# Reviewing a minibinder against an HD domain-containing protein

The site on this target, an HD domain-containing protein from Alphaproteobacteria, posed a mixed chemical problem. Acidic side chains, which are costly to bury without a partner, lay beside nonpolar patches and exposed loop backbone. The starting binder was a 79-residue minibinder with three helices. Every structure and binding effect described here was predicted by computation, not measured.

Target sequence: MAEHSLLVEKIFTNLNPNIDAKWQLMALLHDAPEYVIGDMISPVKAAIGTGYEALDLRLTEAIHRRFGLPAQTPSLIKKAIKAADVISAWLEAVQIAGFSQDEANKYFGKHEAALLKQFDIKLRPPKPVREDFITRAAILCARLN

Starting binder sequence: WRRRRRRRFKRFFQLIMKRIRKRMQKNGFSDEEINYTMYDMQKLVDIFLRELEDVDDEDEVENAVRKIARKLIRLAFRA

A model of the two together, with the target as the first chain:
Amino acid sequence: MAEHSLLVEKIFTNLNPNIDAKWQLMALLHDAPEYVIGDMISPVKAAIGTGYEALDLRLTEAIHRRFGLPAQTPSLIKKAIKAADVISAWLEAVQIAGFSQDEANKYFGKHEAALLKQFDIKLRPPKPVREDFITRAAILCARLN
Amino acid sequence: WRRRRRRRFKRFFQLIMKRIRKRMQKNGFSDEEINYTMYDMQKLVDIFLRELEDVDDEDEVENAVRKIARKLIRLAFRA
């Protein structure tokens, strides 16, 4: 999850240059509730199940408060994070899971080729990914005010 | 027809898992990390194929395939 979270924030920042650090941090943290929900419920049930939207929302708000962020994500920021997330899904499908571009387009939409070419993803072992996540979060936290 | 659909998705997800395994190997994951990840992925696929067995709505099937493919990739990121 940390690698995915880093990718989504990277795409979000690319699409929204000069955006406030608190929105970048919200993008970085967007999947944090999934870590908590997965620990409480088997990963298989969390991956398939529906009906956890209220819990996800409550966890998101609690996580935001712990980081000194507004509890709620404004709708425009939600849309911007979602746009980045869909692009990340395309990139992950092609670059990690080996989907053809036609398959990725079918499931995750078409995106500008010039944009997609800017991101090169690889799977990394957990330790360096966790270190990068902590470093990025600390940078963004230091820029809150 | 359901049996053909089940075999088709089984092959599709097995190809995804094979490709992810190769990428984990290339990027320096240990055999233990890879084996854990493949085990978790296989359990997810088995449950998914069972739950899809009785689904007739093509849009619902397609949405489920999309969600499971994403979850398989995310399991690799958790290793």

Each variant was made from the best design so far, called the parent, and compared with it. All edits were to the binder.

## N27D

N27, in helix 1, rested against target L123 and hydrogen-bonded to its backbone. Aspartate improved predicted binding and was carried forward.

D27 kept the packing without the hydrogen bond. Binder R23 switched a backbone bond from target I96 to I121, and helix 2 gained contact with target P43 and V44, so the benefit may have come from a resettled interface.

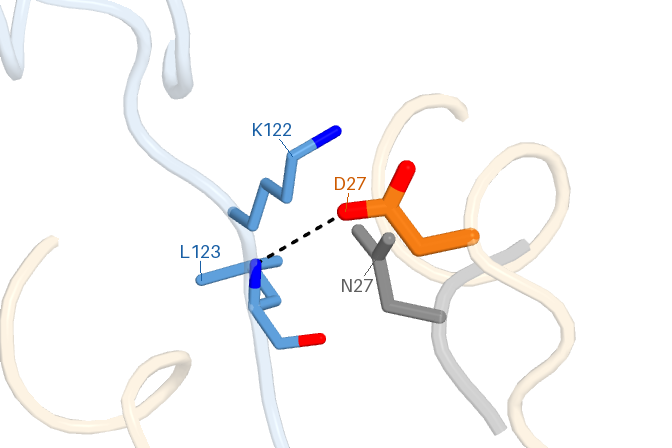
N27D beside target K122 and L123, with the old side chain gray, the new one orange and target residues blue. These views use one predicted model apiece and draw its polar contacts as dashes; the description keeps to bonds found in a majority of the models.

## R19E, R78V and A79V

R19, in helix 1, touched target A97 and G98 and formed a salt bridge with E103. In the binder's C-terminal tail, R78 lay on target P126, while A79 touched target P126 and V129 and made backbone hydrogen bonds with M1, A2 and E3. Together the edits greatly reduced predicted binding.

The salt bridge and those backbone bonds disappeared, and V78 only grazed target P126. Either the charge reversal or the branched residues in the tail could have been responsible.

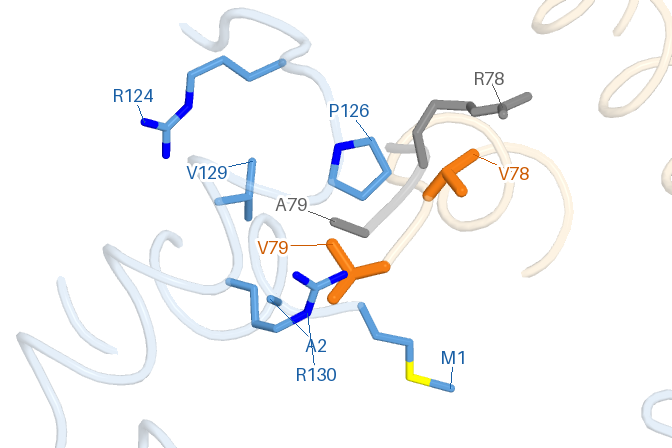
R78V and A79V near target M1, A2, P126 and V129.

## R78G

R78 in the tail leaned on target P126. Glycine here was predicted to diminish binding.

G78 made little contact, and neighboring A79 lost its backbone bonds to the target's N-terminus. Arginine may have steadied a tail that glycine left more flexible.

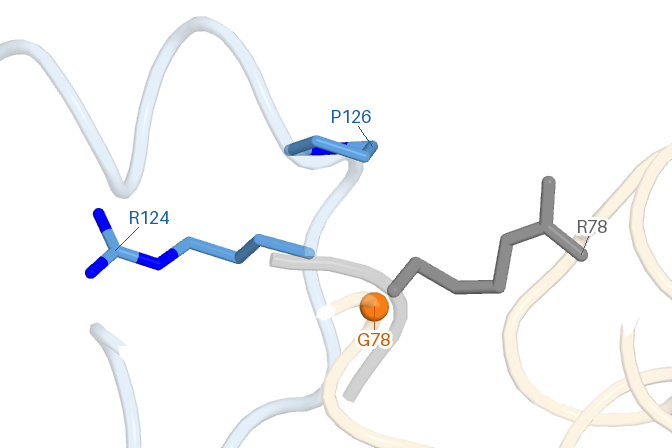
R78G beside target R124 and P126.

## R70H and R74N

In helix 3, R70 formed a salt bridge with target D85 and touched A89 and F108. Binder R74 paired with target D31, E34 and D85 and hydrogen-bonded to H4. Predicted binding was sharply reduced.

H70 touched target A89 and hydrogen-bonded to E92, which N74 scarcely reached. The salt bridges from both positions were gone, suggesting that shorter, largely neutral residues left the acidic cluster poorly compensated.

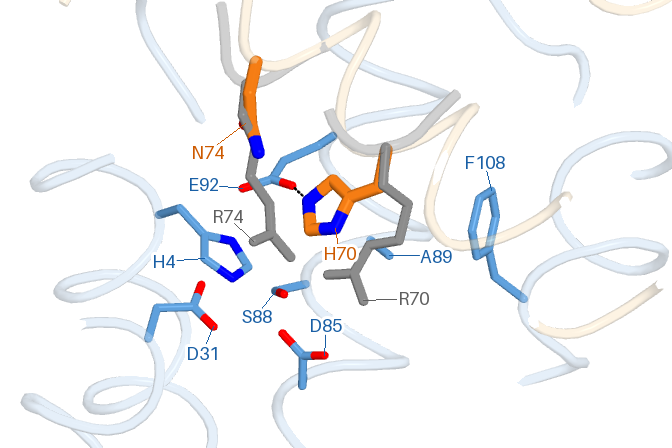
R70H and R74N among target H4, D31, D85, E92 and F108.

## F48K and A79Y

F48, in helix 2, lay on target V44, and A79 joined the target's N-terminal backbone beside P126 and V129. This pair was predicted to diminish binding greatly.

K48 found no lasting partner. Y79 moved to target E3, H4 and E92, hydrogen-bonding to E92 but keeping a backbone bond only with M1. Lost nonpolar packing and a displaced tail were both plausible causes.

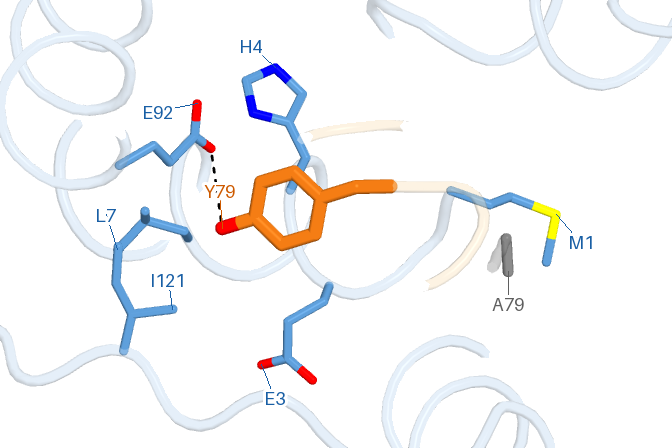
A79Y near target M1, E3, H4 and E92, with the old binder laid onto the new pose.

## A79L

The terminal A79 sat against target P126 and V129, its backbone bonded to M1, A2 and E3. Leucine reduced predicted binding by a wide margin.

The variant could not be placed reliably, so its contacts were uncertain. Alongside the valine and tyrosine variants, it suggested that this position had room for only a small side chain.

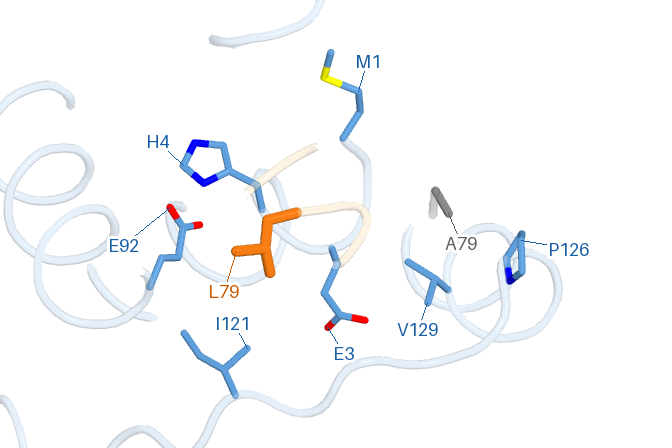
A79L laid onto the parent's pose, near target M1, E3, P126 and V129.

## I68Q

I68, in helix 3, packed against target V44 and A47. With glutamine, predicted binding was reduced.

Q68 merely brushed target P43, and binder K71 lost its salt bridge to target E34. A polar amide probably suited this nonpolar patch less well.

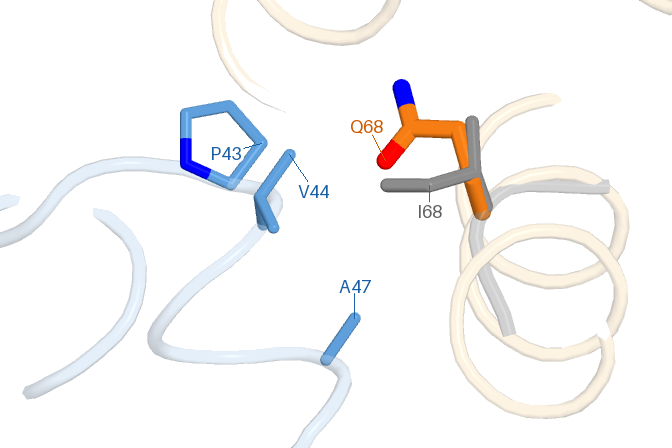
I68Q beside target P43, V44 and A47.

## R70Y

R70 lay across target A89 and F108 and paired with D85. Tyrosine was predicted to diminish binding severely.

Y70 hydrogen-bonded to target H4 and D85, but gave up the salt bridge and the F108 contact. A rigid, neutral donor apparently could not replace a flexible cation.

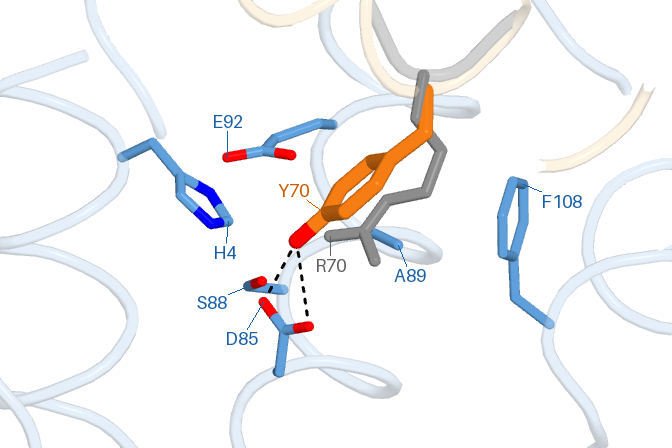
R70Y among target H4, D85, A89 and F108.

## F12L, K71R and R74E

F12, in helix 1, touched target F99 and Y107. In helix 3, K71 paired with target E34, and R74 with target D31, E34 and D85. Predicted binding was greatly reduced.

No dependable pose emerged. Repulsion between E74 and the target's acidic cluster was a likely cause, although that edit was not tested alone.

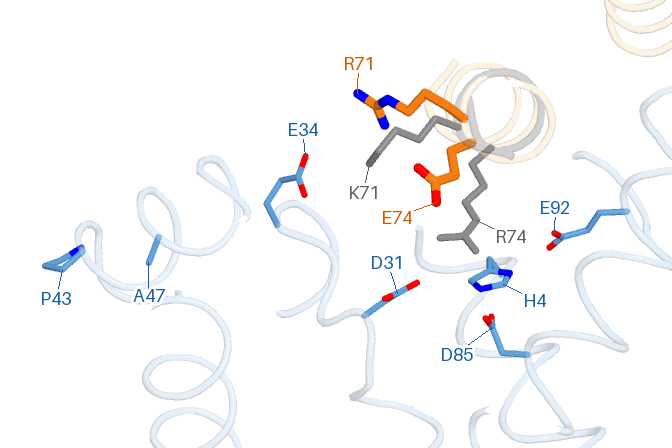
K71R and R74E near target H4, D31, E34 and D85.

## E51D, F77Y and R78G

E51, in helix 2, touched target V44. In the tail, F77 occupied a pocket formed by target E3, H4, E92, I121 and L123, and R78 met target P126. Predicted binding was essentially unchanged, and the parent was retained.

D51 kept its contact, while Y77 added packing on target I96 and a hydrogen bond to E92. Binder A79 again lost its backbone bonds. Since R78G alone had been unfavorable, the other edits may have offset it, perhaps through the tyrosine hydroxyl.

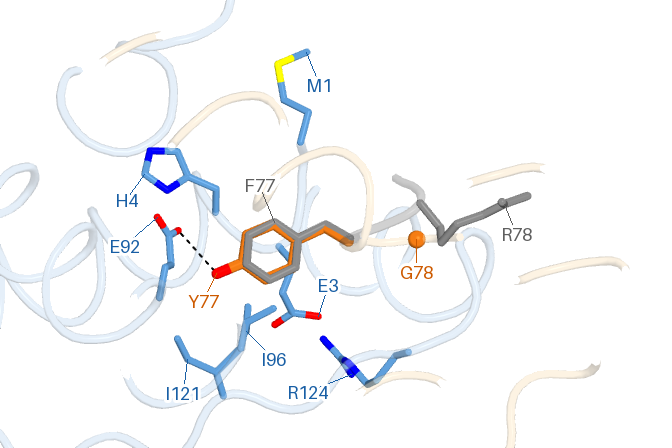
F77Y and R78G near target E3, H4, E92, I96 and R124.

## R23K and A64F

R23, in helix 1, touched target I96 and hydrogen-bonded to the backbone of Q95 and I121. A64, in helix 3, just reached target I48. The pair was predicted to boost binding, and both edits entered the parent.

K23 kept its contact with target I96 and its bond to I121, and added packing on L123. Binder I20 gained contact with target I96, and F29 with target R124 and P125, though some contacts elsewhere were lost. F64 had no stable target partner. Better seating of helix 1 was a possible explanation, but neither edit could be credited alone.

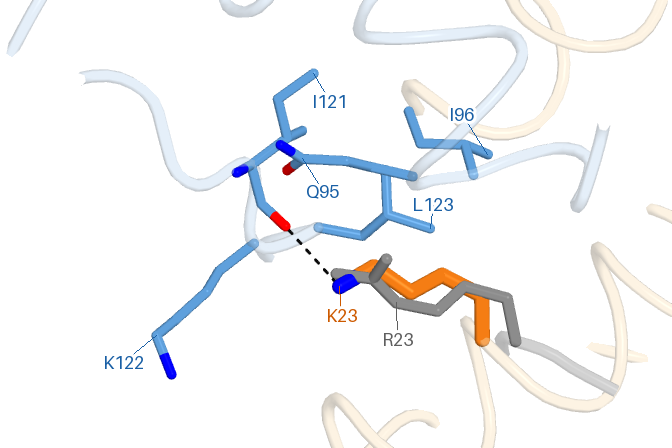
R23K beside target Q95, I96, I121 and L123.

## F29M

F29, in the loop after helix 1, covered target L123, R124 and P125. Predicted binding improved with methionine, which was kept.

M29 touched only target L123, but binder R78 now packed on target L123 and R124 and hydrogen-bonded to the L123 backbone. Removing the ring may have opened this target loop to the tail.

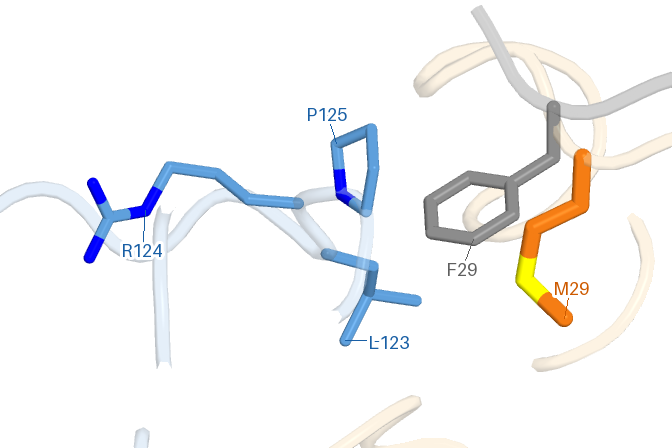
F29M beside target L123, R124 and P125.

## R78G in the M29 parent

R78 now stretched along the target loop from L123 to P126. This time glycine greatly reduced predicted binding.

G78 hardly touched target P126, and binder A79 lost its bonds to target A2 and E3. The edit probably cost more than before because the arginine had taken on a larger role.

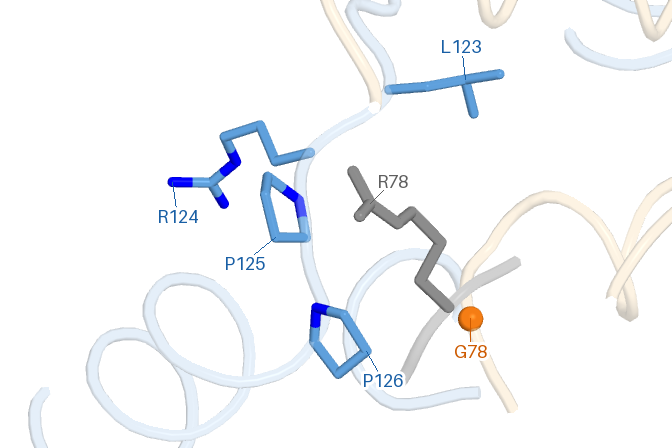
R78G along target L123, R124, P125 and P126.

## R19A, E62H and A69I

R19 touched target A97 and G98, hydrogen-bonding to the G98 backbone. In helix 3, E62 formed a salt bridge with target K106 and touched Y107, while A69 only skimmed target F99. The combination improved predicted binding and became the parent.

I69 packed among target F99, Y107 and F108. A19 retained contact with target A97, and H62 with target K106 and Y107, without the former polar bonds. Filling the aromatic patch plausibly outweighed those losses, but the edits were not separated.

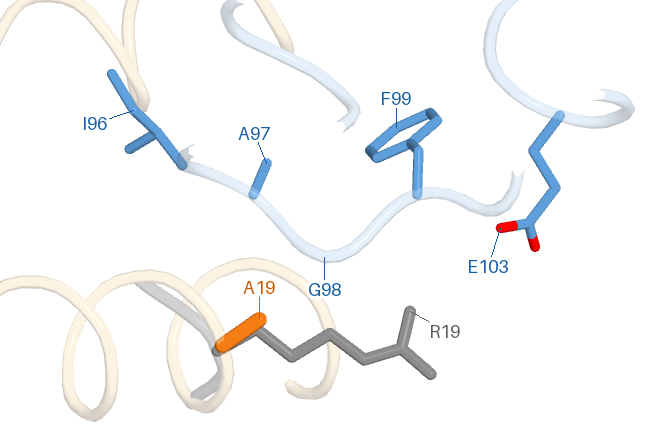
R19A near target A97, G98, F99 and E103.

## K23I, I47V and A76F

K23 touched target I96 and L123 and bonded to the I121 backbone. I47, in helix 2, had no consistent contact, and A76, in helix 3, met target L123. These edits were predicted to diminish binding substantially.

The binder's placement became uncertain, leaving no contacts to explain the result. Loss of the lysine's hydrogen bond or crowding by F76 might have contributed.

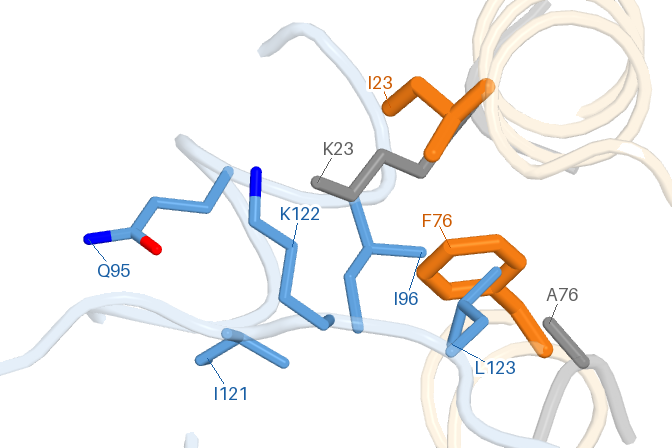
K23I and A76F laid onto the parent's pose, near target I96, I121 and L123.

## R70L, F77I and R78V

R70 paired with target D85, F77 filled the pocket between target H4 and L123, and R78 followed the target's L123–P126 loop. Predicted binding was much reduced.

L70 preserved the packing on target A89 and F108 without the salt bridge. I77 lost target H4, I121 and L123, and V78 largely left the loop. These shorter nonpolar residues seemed to lack both the charge and the reach of the originals.

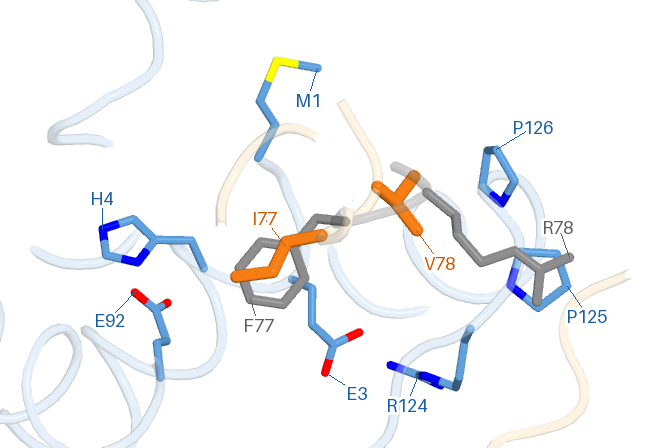
F77I and R78V near target E3, H4, E92 and P126.

## E51D and R66A

E51 barely reached target P43. R66, in helix 3, lay against target Y107 and F108 and hydrogen-bonded to the Y107 backbone. The variant showed a large reduction in predicted binding.

Its pose could not be trusted. Because E51D had appeared in a neutral variant, suspicion fell on the loss of R66, though that was not isolated.

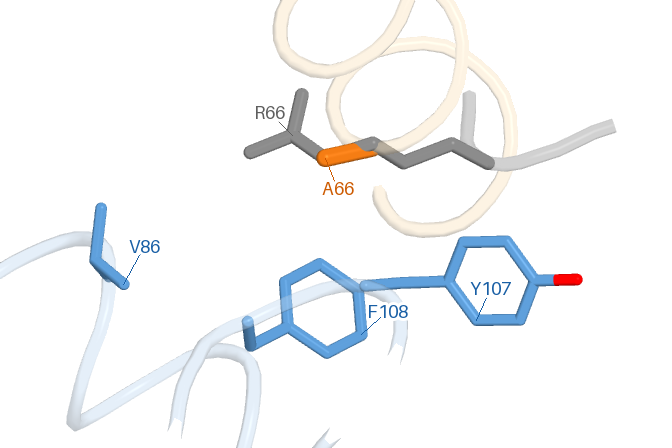
R66A beside target V86, Y107 and F108.

## I47Y and I73K

I47 had no regular target partner, whereas I73, in helix 3, nestled against target E92, I96 and A97. The edits were predicted to diminish binding sharply.

No reliable complex was obtained. Burying a lysine against target I96 and A97 may have been costly even with E92 nearby, but an effect of Y47 could not be excluded.

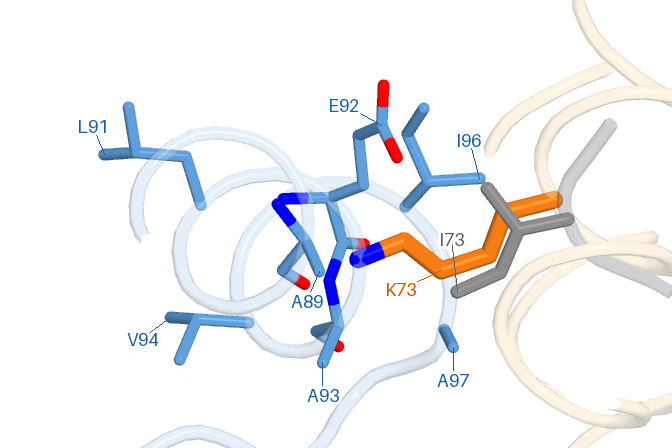
I73K laid onto the parent's pose, among target E92, A93, I96 and A97.

## F77R

F77 contacted target E3, H4, E92, I96, I121 and L123. Arginine reduced predicted binding.

R77 gained a salt bridge to target E92 and a backbone bond to M1, but lost H4 and I121. Binder A76 and R78 also came off target L123. The new charge pair apparently did not repay the lost packing.

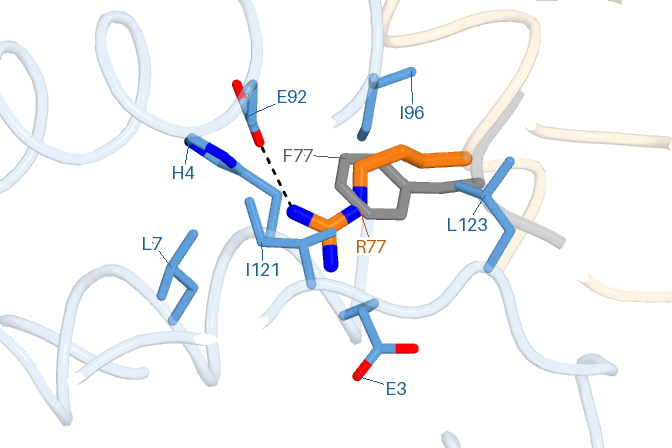
F77R among target E3, H4, E92, I121 and L123.

## The resulting design

The best design was the parent established by R19A, E62H and A69I, which also carried N27D, R23K, A64F and F29M. Its predicted binding was greatly improved over the start, and its interface was modelled with confidence.

Final binder sequence: WRRRRRRRFKRFFQLIMKAIRKKMQKDGMSDEEINYTMYDMQKLVDIFLRELEDVDDEDEVHNFVRKIIRKLIRLAFRA

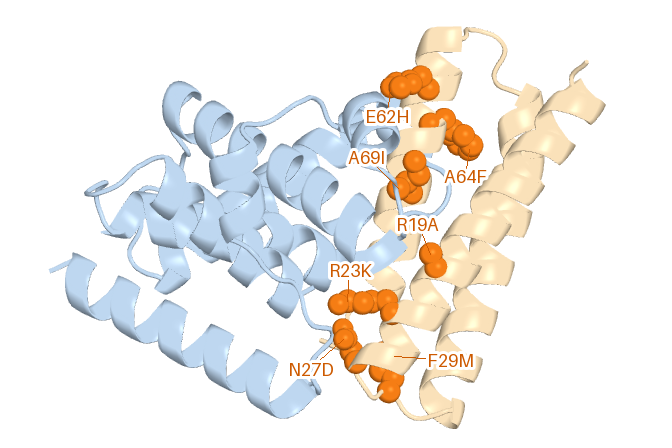
The final complex, with the target pale blue, the binder pale orange and side chains that differ from the start as orange spheres.

## What this target wants from a binder

The predictions favored long cations facing the acidic cluster: binder R70 against target D85, and R74 against target D31 and E34. Every variant replacing either had far lower predicted binding, although only R70 was changed alone.

Around these charges, they favored nonpolar packing. Binder F12, I16, V65 and I69 covered the target's F99, Y107 and F108 patch, where binder R66 added packing and a backbone hydrogen bond. Binder I20 and I73 covered target I96 and A97, and isoleucine was preferred to glutamine at binder position 68.

Along the target's I121–P126 loop, the preferred binder combination was K23, D27, M29 and R78, with the arginine running beside the backbone. The tail also did best with an aromatic ring at position 77 and a small alanine at 79.

The predictions argued against neutral or acidic residues facing the acidic cluster, polar groups on the nonpolar patches, a shortened side chain at 78 and bulk at 79. They also gave little support to trading established packing for a new hydrogen bond or salt bridge.